A binder for this site has to cover exposed hydrophobic side chains while accommodating the charged groups beside them. The target is a DUF2442 domain-containing protein from Bacteroidales, and the site, built mostly from loops, places methionine, leucine and tryptophan alongside several acidic residues.

The target sequence is: MMKLIWVTDAKVCNGYELLVTFNDGCRNIFDCRILLEGGNALYEPLQDAKAFKEIALDGWTVTWKDGTIDVAPEFLYEKGIPVE

The starting minibinder, 93 residues long, is: SLLYKKGVLQKLADISQENLEIIAFYQKKFRGDAEIMETLDHFEESFKKLKKMQLDLVASPSISDKDFNYLKKKFSRAYARFVTYVEKNLKNN

The two are predicted to dock like this:
């Protein structure tokens, strides 16, 4: 009934964009400037482009800074732009 | 304190194990449903990893605040996803 979404692959591209693949095979481009410009202090360390590029996956989503910074997989799914 | 952190992580590891047992129950019940099984298998992997990480830190001579808070956060999010998934998709209420 409700589809559970998680990230299976992610790559940094075009400055502050992520190419994200989900468990259902969908792929989105997500513009992380939405996070950086949203006023949430959690994401301030990612203003550094080098820090932004150092992503990892935790089994559910994209993370930074050894998992201390992340973004909901549903947010990446709902606010990203599908790639065809 | 170290003793406090170990106590909390041990409790979280016990809950991770309880969730693995609940997952095994639902894996038997829904073994003919590929989508549900894929999701349950993913939760199983998640709680197995969490349990291992929790117990590794319990056995450690020290636990940083960073590692402690990270594991609490990761457990809390996985647990919430699991409870919601079970209630909305498996309990039929």
């Amino acid at each position: 009934m409700m589809k559970l979404i998680w990230v299976t692959d992610a790559k940094v591209c075009n400055g502050y964009e992520l190419l994200v693949t989900f468990n259902d095979g969908c792929r989105n481009i997500f513009d992380c400037r939405i996070l950086l410009e949203g006023g949430n202090a959690l994401y301030e360390p990612l203003q550094d482009a080098k820090a932004f590029k150092e992503i990892a996956l935790d089994g559910w989503t994209v993370t930074w800074k050894d998992g201390t910074i992340d973004v909901a997989p549903e947010f990446l799914y709902e606010k990203g732009i599908p790639v065809e | 304190s170290l003793l406090y952190k170990k106590g909390v992580l041990q409790k979280l590891a016990d809950i991770s194990q309880e969730n693995l047992e609940i997952i095994a129950f639902y894996q038997k019940k829904f073994r003919g449903d590929a989508e549900i099984m894929e999701t349950l298998d993913h939760f199983e992997e998640s709680f197995k990893k969490l349990k291992k990480m929790q117990l590794d830190l319990v056995a450690s001579p020290s636990i940083s605040d960073k590692d402690f808070n990270y594991l609490k956060k990761k457990f809390s999010r996985a647990y919430a996803r699991f409870v919601t998934y079970v209630e909305k998709n498996l309990k039929n209420n």

The binder meets the target with its second and third helices. All structures and binding outcomes here are computed, and none has been tested by experiment. Each design adds mutations, always in the binder, to the current lead, which is the best sequence so far.

The first design is Ala78Val. Ala78, on helix 3, only grazes target Trp60. Under this mutation, predicted binding to the target is better. Valine rests against the tryptophan, and its two extra methyl groups probably fill space that alanine leaves empty beside the indole ring. The variant becomes the current lead.

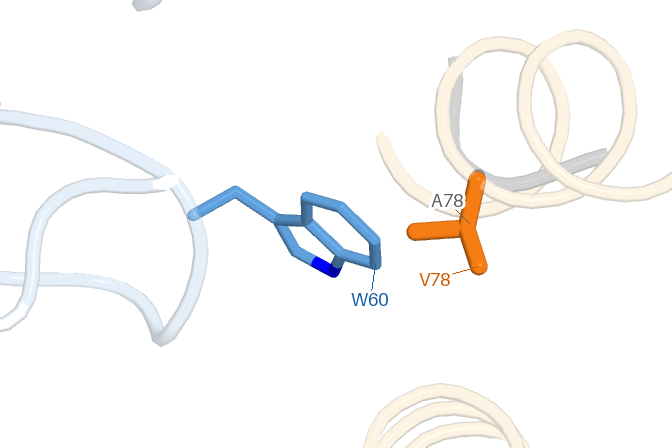
Ala78Val beside target Trp60, with the old side chain in gray, the new one in orange and target residues in blue. In every panel, a dashed line is a polar contact in that particular model; the text goes by what most predictions agree on, which may be fewer bonds.

Next comes Arg77Gln+Thr84Ala, both on helix 3. Arg77 forms a salt bridge with target Asp70, while Thr84 has no lasting contact with the target. The variant is predicted to bind more strongly than the current lead. Gln77 hydrogen-bonds to Asp70, and Ala84 stays clear of the target. Elsewhere, binder Lys73 gains a salt bridge to Asp70 and Thr39 a contact with target Leu4, while binder Lys74 loses a hydrogen bond to the backbone of target Asp58. The shorter glutamine may give Lys73 access to the carboxylate, and alanine suits a helix better than threonine, but the two effects cannot be separated. Both mutations are carried forward.

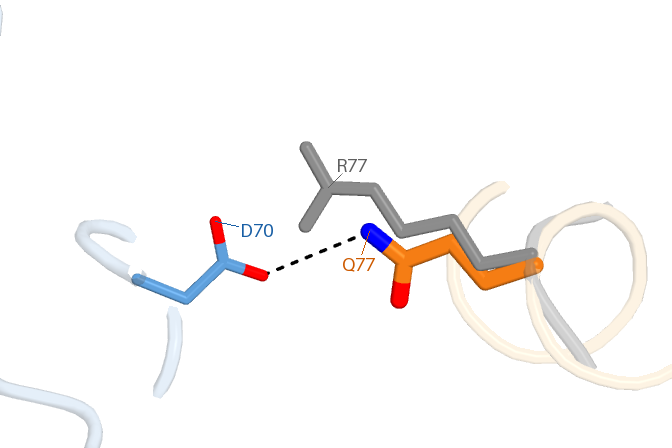
Arg77Gln and target Asp70.

In Gln54Met+Lys88Glu, neither original residue, on helix 2 and helix 3 respectively, is in regular contact with the target. Relative to the current lead, the pair weakens the predicted association. Met54 remains outside the interface, and Glu88 just brushes target Met1 and Met2. Binder Lys74 gains a salt bridge to target Asp70, but Glu38 loses its contact with target Trp6, and Thr39 its contact with target Leu4. Poorer coverage of this hydrophobic surface may outweigh the new ion pair. The lead is unchanged.

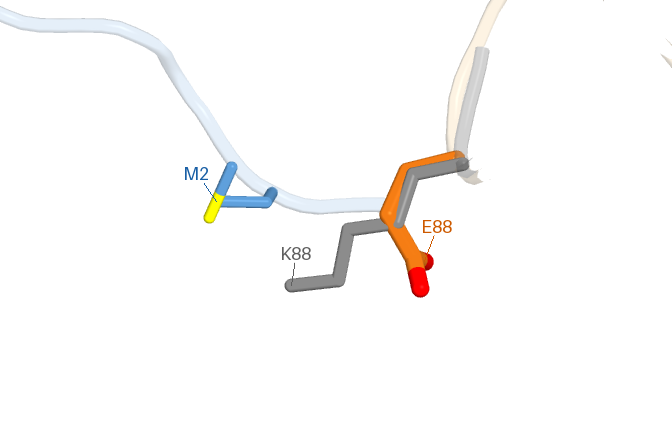
Lys88Glu and target Met2.

The following design is Phe43Leu+Lys72Val+Tyr79Asp. Phe43, on helix 2, lies against target Leu4 and Trp60, whereas Lys72 and Tyr79 on helix 3 make no persistent contact. Carrying these mutations, the binder is greatly improved in predicted binding. Leu43 keeps both partners, and Val72 and Asp79 stay off the interface. New contacts appear along helix 3, where Lys66 reaches target Thr68, Arg81 reaches target Leu4 and Ala84 reaches target Met2. Replacing a rigid ring with a smaller aliphatic group plausibly lets the helices settle closer, although the other mutations may contribute. All three enter the current lead.

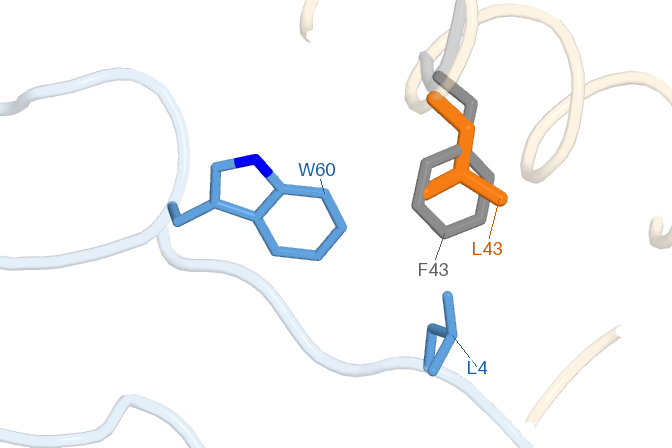
Phe43Leu with target Leu4 and Trp60.

Arg31Lys+Leu43Phe+Glu87Asp restores the ring at position 43, where leucine contacts target Leu4 and Trp60. Arg31, in a loop, and Glu87, on helix 3, do not engage the target. Under these mutations, predicted binding is worse. Phe43 touches the same partners, Lys31 and Asp87 remain uninvolved, and binder Lys66 loses its contact with target Thr68. That contact came with leucine and leaves with it, which supports a preference for the smaller side chain, though neither comparison changes position 43 alone. The lead keeps Leu43.

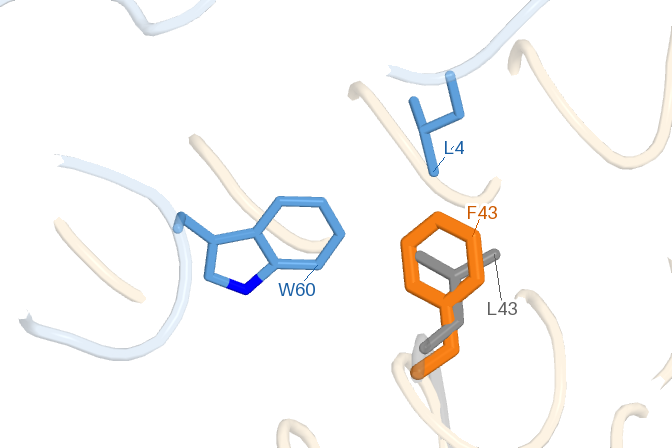
Leu43Phe with target Leu4 and Trp60.

Thr39Val+Gln77Arg+Ala84Thr alters three interface residues. Thr39, on helix 2, touches target Leu4, Gln77 hydrogen-bonds to target Asp70, and Ala84 lies against target Met2. This variant is expected to bind far less strongly than the current lead. Val39 contacts both Leu4 and target Trp6, Arg77 recovers its salt bridge, and Thr84 still meets Met2. Binder Lys74 regains its hydrogen bond to the backbone of target Asp58, while Lys73 loses its bridge to Asp70. This reverses the earlier exchange and suggests that Arg77 and Lys73 compete for the carboxylate. The contacts do not explain so large a loss, however, and Val39 may share responsibility. None of these mutations is kept.

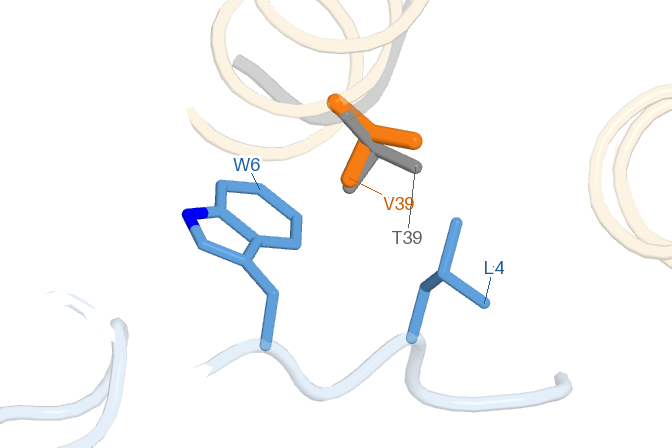
Thr39Val with target Leu4 and Trp6.

His42Ile+Tyr85Leu replaces two rings with aliphatic groups. His42, on helix 2, lies against target Trp6 and Trp60 and hydrogen-bonds to the backbone of target Gly59. Tyr85, on helix 3, contacts target Leu4. Relative to the current lead, the pair sharply weakens the modelled association. The variant cannot be placed on the target with confidence, so its contacts are unknown. Isoleucine cannot make histidine's hydrogen bond, and leucine lacks tyrosine's broad face; either change could matter. The lead stands.

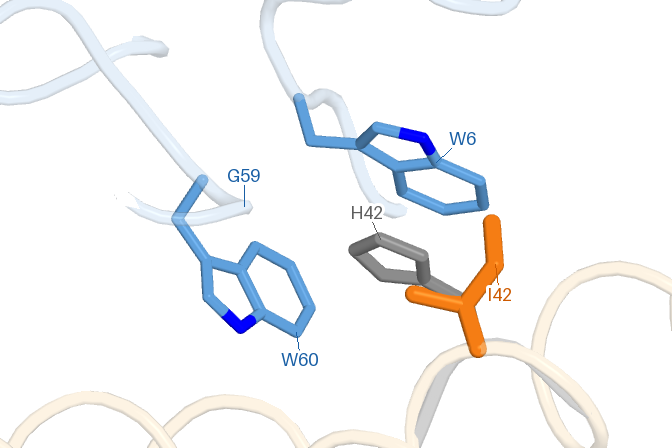
His42Ile, laid onto the earlier design's pose, with target Trp6, Gly59 and Trp60.

Arg81Leu changes a well-connected residue of helix 3. Arg81 touches target Leu4, Trp60 and Pro73 and forms a salt bridge with target Glu74. Carrying leucine, the binder is essentially unchanged in predicted binding. Leu81 retains Leu4 and Trp60 but gives up Pro73 and Glu74, and binder Glu35 gains a salt bridge to target Lys3. The useful part of arginine here may be its hydrocarbon stem, which leucine can imitate, although the new ion pair could also offset a loss. With no clear gain, Arg81 stays.

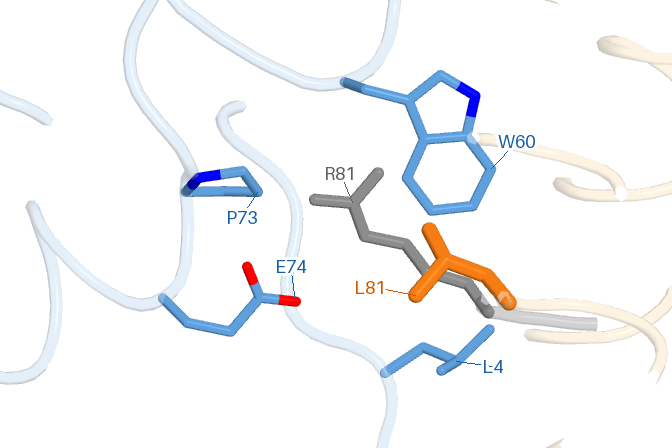
Arg81Leu with target Leu4, Trp60, Pro73 and Glu74.

In Gln77Glu+Ala80Ser, Gln77 is hydrogen-bonded to target Asp70, and Ala80, also on helix 3, has no stable partner on the target. Under these mutations, predicted binding is about the same. Ser80 makes no regular contact either, and Glu77 sets a negative charge near Asp70. The nearby binder residues Lys73 and Lys74 may soften the repulsion. The pair is not adopted.

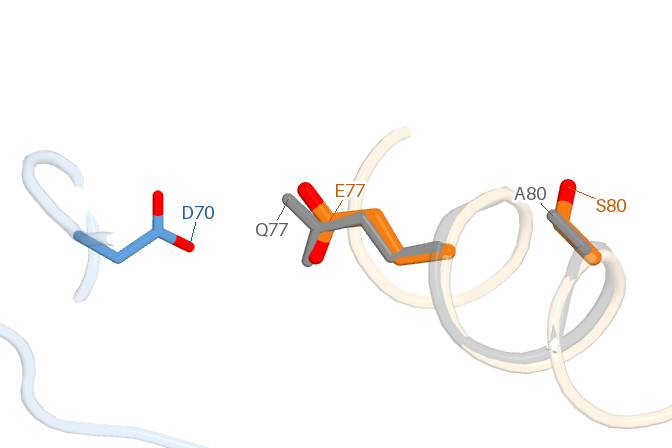
Gln77Glu+Ala80Ser, shown with target Asp70.

Leu43Asp puts a carboxylate where leucine meets target Leu4 and Trp60. The variant is predicted to bind much less strongly than the current lead, and no reliable bound arrangement emerges. Aspartate is close to leucine in shape, but burying its charge between nonpolar side chains would strip away water without supplying a compensating partner. That cost is the likely explanation, and Leu43 remains.

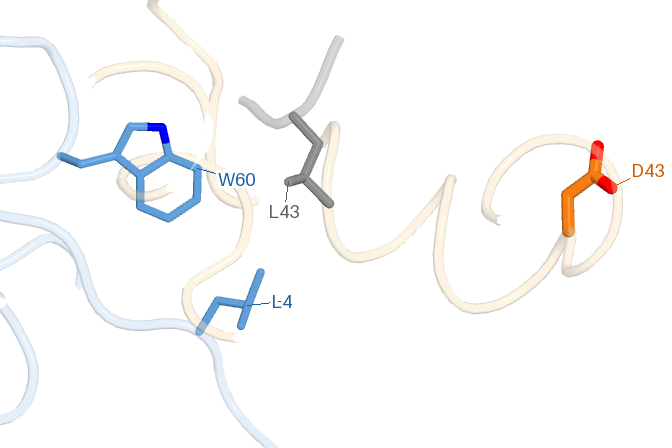
Leu43Asp, laid onto the earlier design's pose, with target Leu4 and Trp60.

Gln77Glu is then made alone, again replacing the amide that hydrogen-bonds to target Asp70. Relative to the current lead, it does not appreciably alter the predicted association. The like charges again sit close together, so the earlier result need not reflect any rescue by Ser80. The glutamine's hydrogen bond appears dispensable, perhaps because water can reach this position and screen the charges. The lead retains Gln77.

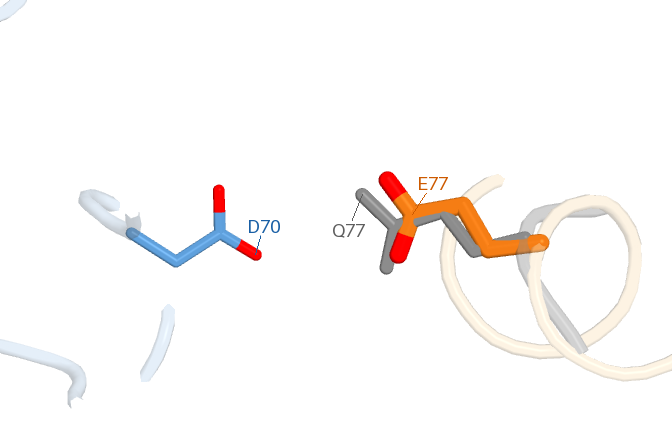
Gln77Glu and target Asp70.

Arg81His+Asn89Glu falls on helix 3. Arg81 contacts target Leu4, Trp60, Pro73 and Glu74, while Asn89 touches target Met1 and Met2 and hydrogen-bonds to the Met2 backbone. Carrying both mutations, the binder is severely impaired in predicted binding. His81 keeps Leu4 and Trp60 and hydrogen-bonds to Glu74, but loses Pro73. Glu89 still touches Met2, yet loses Met1 and the backbone hydrogen bond, and binder Ala84 also parts from Met2. Since position 81 tolerates leucine, suspicion falls on Glu89 loosening the hold on the target's N-terminus, though a poor fit of histidine is not excluded. Neither mutation is carried forward.

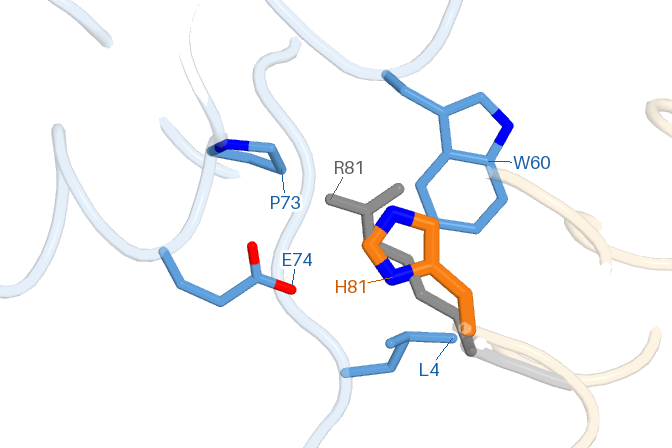
Arg81His with target Leu4, Trp60, Pro73 and Glu74.

The next design is Glu35Asp+Lys66Leu+Lys88Arg. Glu35, on helix 2, skims target Lys3. Lys66 forms a salt bridge with target Asp66 and touches target Thr68, and Lys88 now lies against target Met2. Under these mutations, computed binding is largely unaffected. Asp35 has no lasting contact, Leu66 loses the bridge and only grazes Thr68, and Arg88 preserves the Met2 contact. The Lys66 ion pair seems to contribute little, as is common for exposed charges. The lead is unchanged.

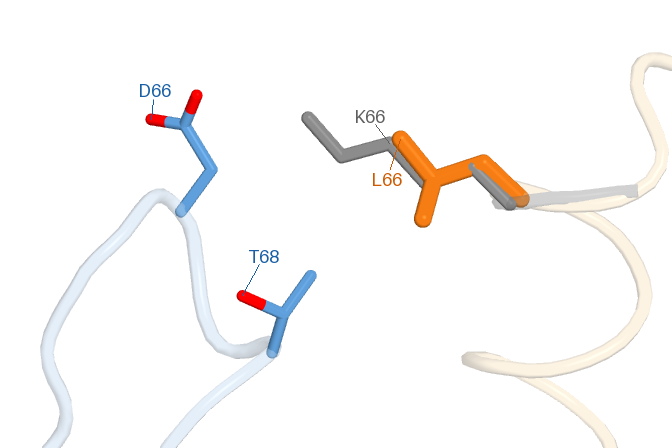
Lys66Leu with target Asp66 and Thr68.

His42Leu alone replaces the imidazole that touches target Trp6 and Trp60 and hydrogen-bonds to the backbone of target Gly59. The variant is predicted to bind far less strongly than the current lead. Leucine still contacts both tryptophans but cannot make the hydrogen bond. Binder Val78 also loses target Trp60, and Lys66 loses target Asp66 and Thr68. Histidine's flat ring and directional bond probably help position the whole binder, which would also fit the result for the design containing Ile42. His42 is retained.

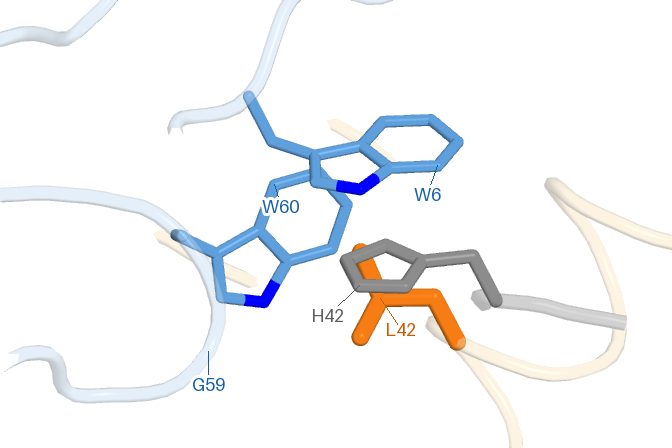
His42Leu with target Trp6, Gly59 and Trp60.

Tyr85Ala removes the aromatic ring that rests against target Leu4. Relative to the current lead, it greatly weakens the predicted association. Ala85 still touches Leu4, but binder Arg81 no longer does. A methyl group covers much less surface than a ring, and tyrosine may also support the neighboring arginine. Leu85 could therefore have contributed to the earlier loss alongside Ile42. The lead keeps its tyrosine.

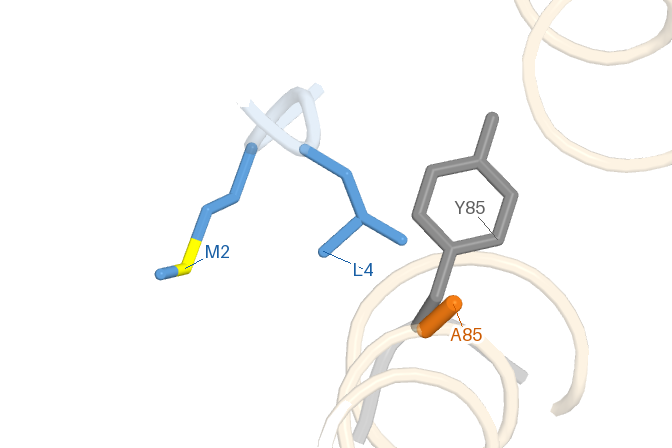
Tyr85Ala with target Met2 and Leu4.

Glu35Gln neutralizes a side chain that makes only glancing contact with target Lys3. Carrying glutamine, the binder is effectively unchanged in predicted binding. Gln35 has no regular contact with the target. As with the design containing Asp35, the result suggests that this peripheral position contributes little, and the mutation is not adopted.

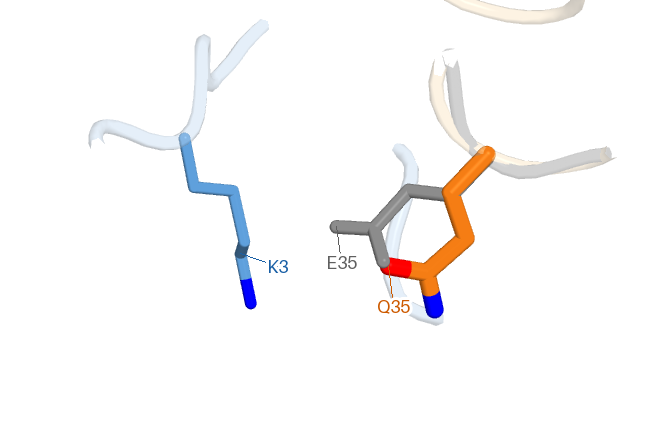
Glu35Gln and target Lys3.

The best design overall is the one obtained with Phe43Leu+Lys72Val+Tyr79Asp, which also carries Ala78Val and Arg77Gln+Thr84Ala. It is predicted to bind far better than the starting binder, and its interface is modelled with confidence.

Its sequence is: SLLYKKGVLQKLADISQENLEIIAFYQKKFRGDAEIMETLDHLEESFKKLKKMQLDLVASPSISDKDFNYLVKKFSQVDARFVAYVEKNLKNN

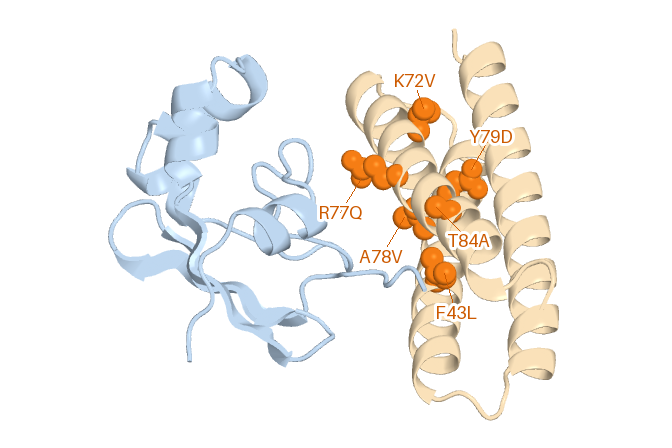
The final complex, with the target in pale blue, the binder in pale orange and side chains that differ from the start as orange spheres.

The predictions favor a binder that closely covers target Leu4, Trp6 and Trp60. They call for histidine at binder position 42, against the tryptophans and bonded to the backbone of target Gly59, and for a large ring such as tyrosine at 85. Compact hydrophobic residues suit the positions beside them, with valine at 78 and probably leucine over phenylalanine at 43, while 81 accepts either arginine or leucine. Asn89 appears to secure the target's N-terminus, and Gln77 with Ala84 is favored over the original pair, although that evidence comes from combined mutations. Polar contacts at binder positions 35 and 66 seem expendable, and 77 tolerates even glutamate. The changes to avoid, by these predictions, are a buried charge at 43, an aliphatic replacement for His42, truncation of Tyr85 and, less certainly, acidic residues at 88 or 89.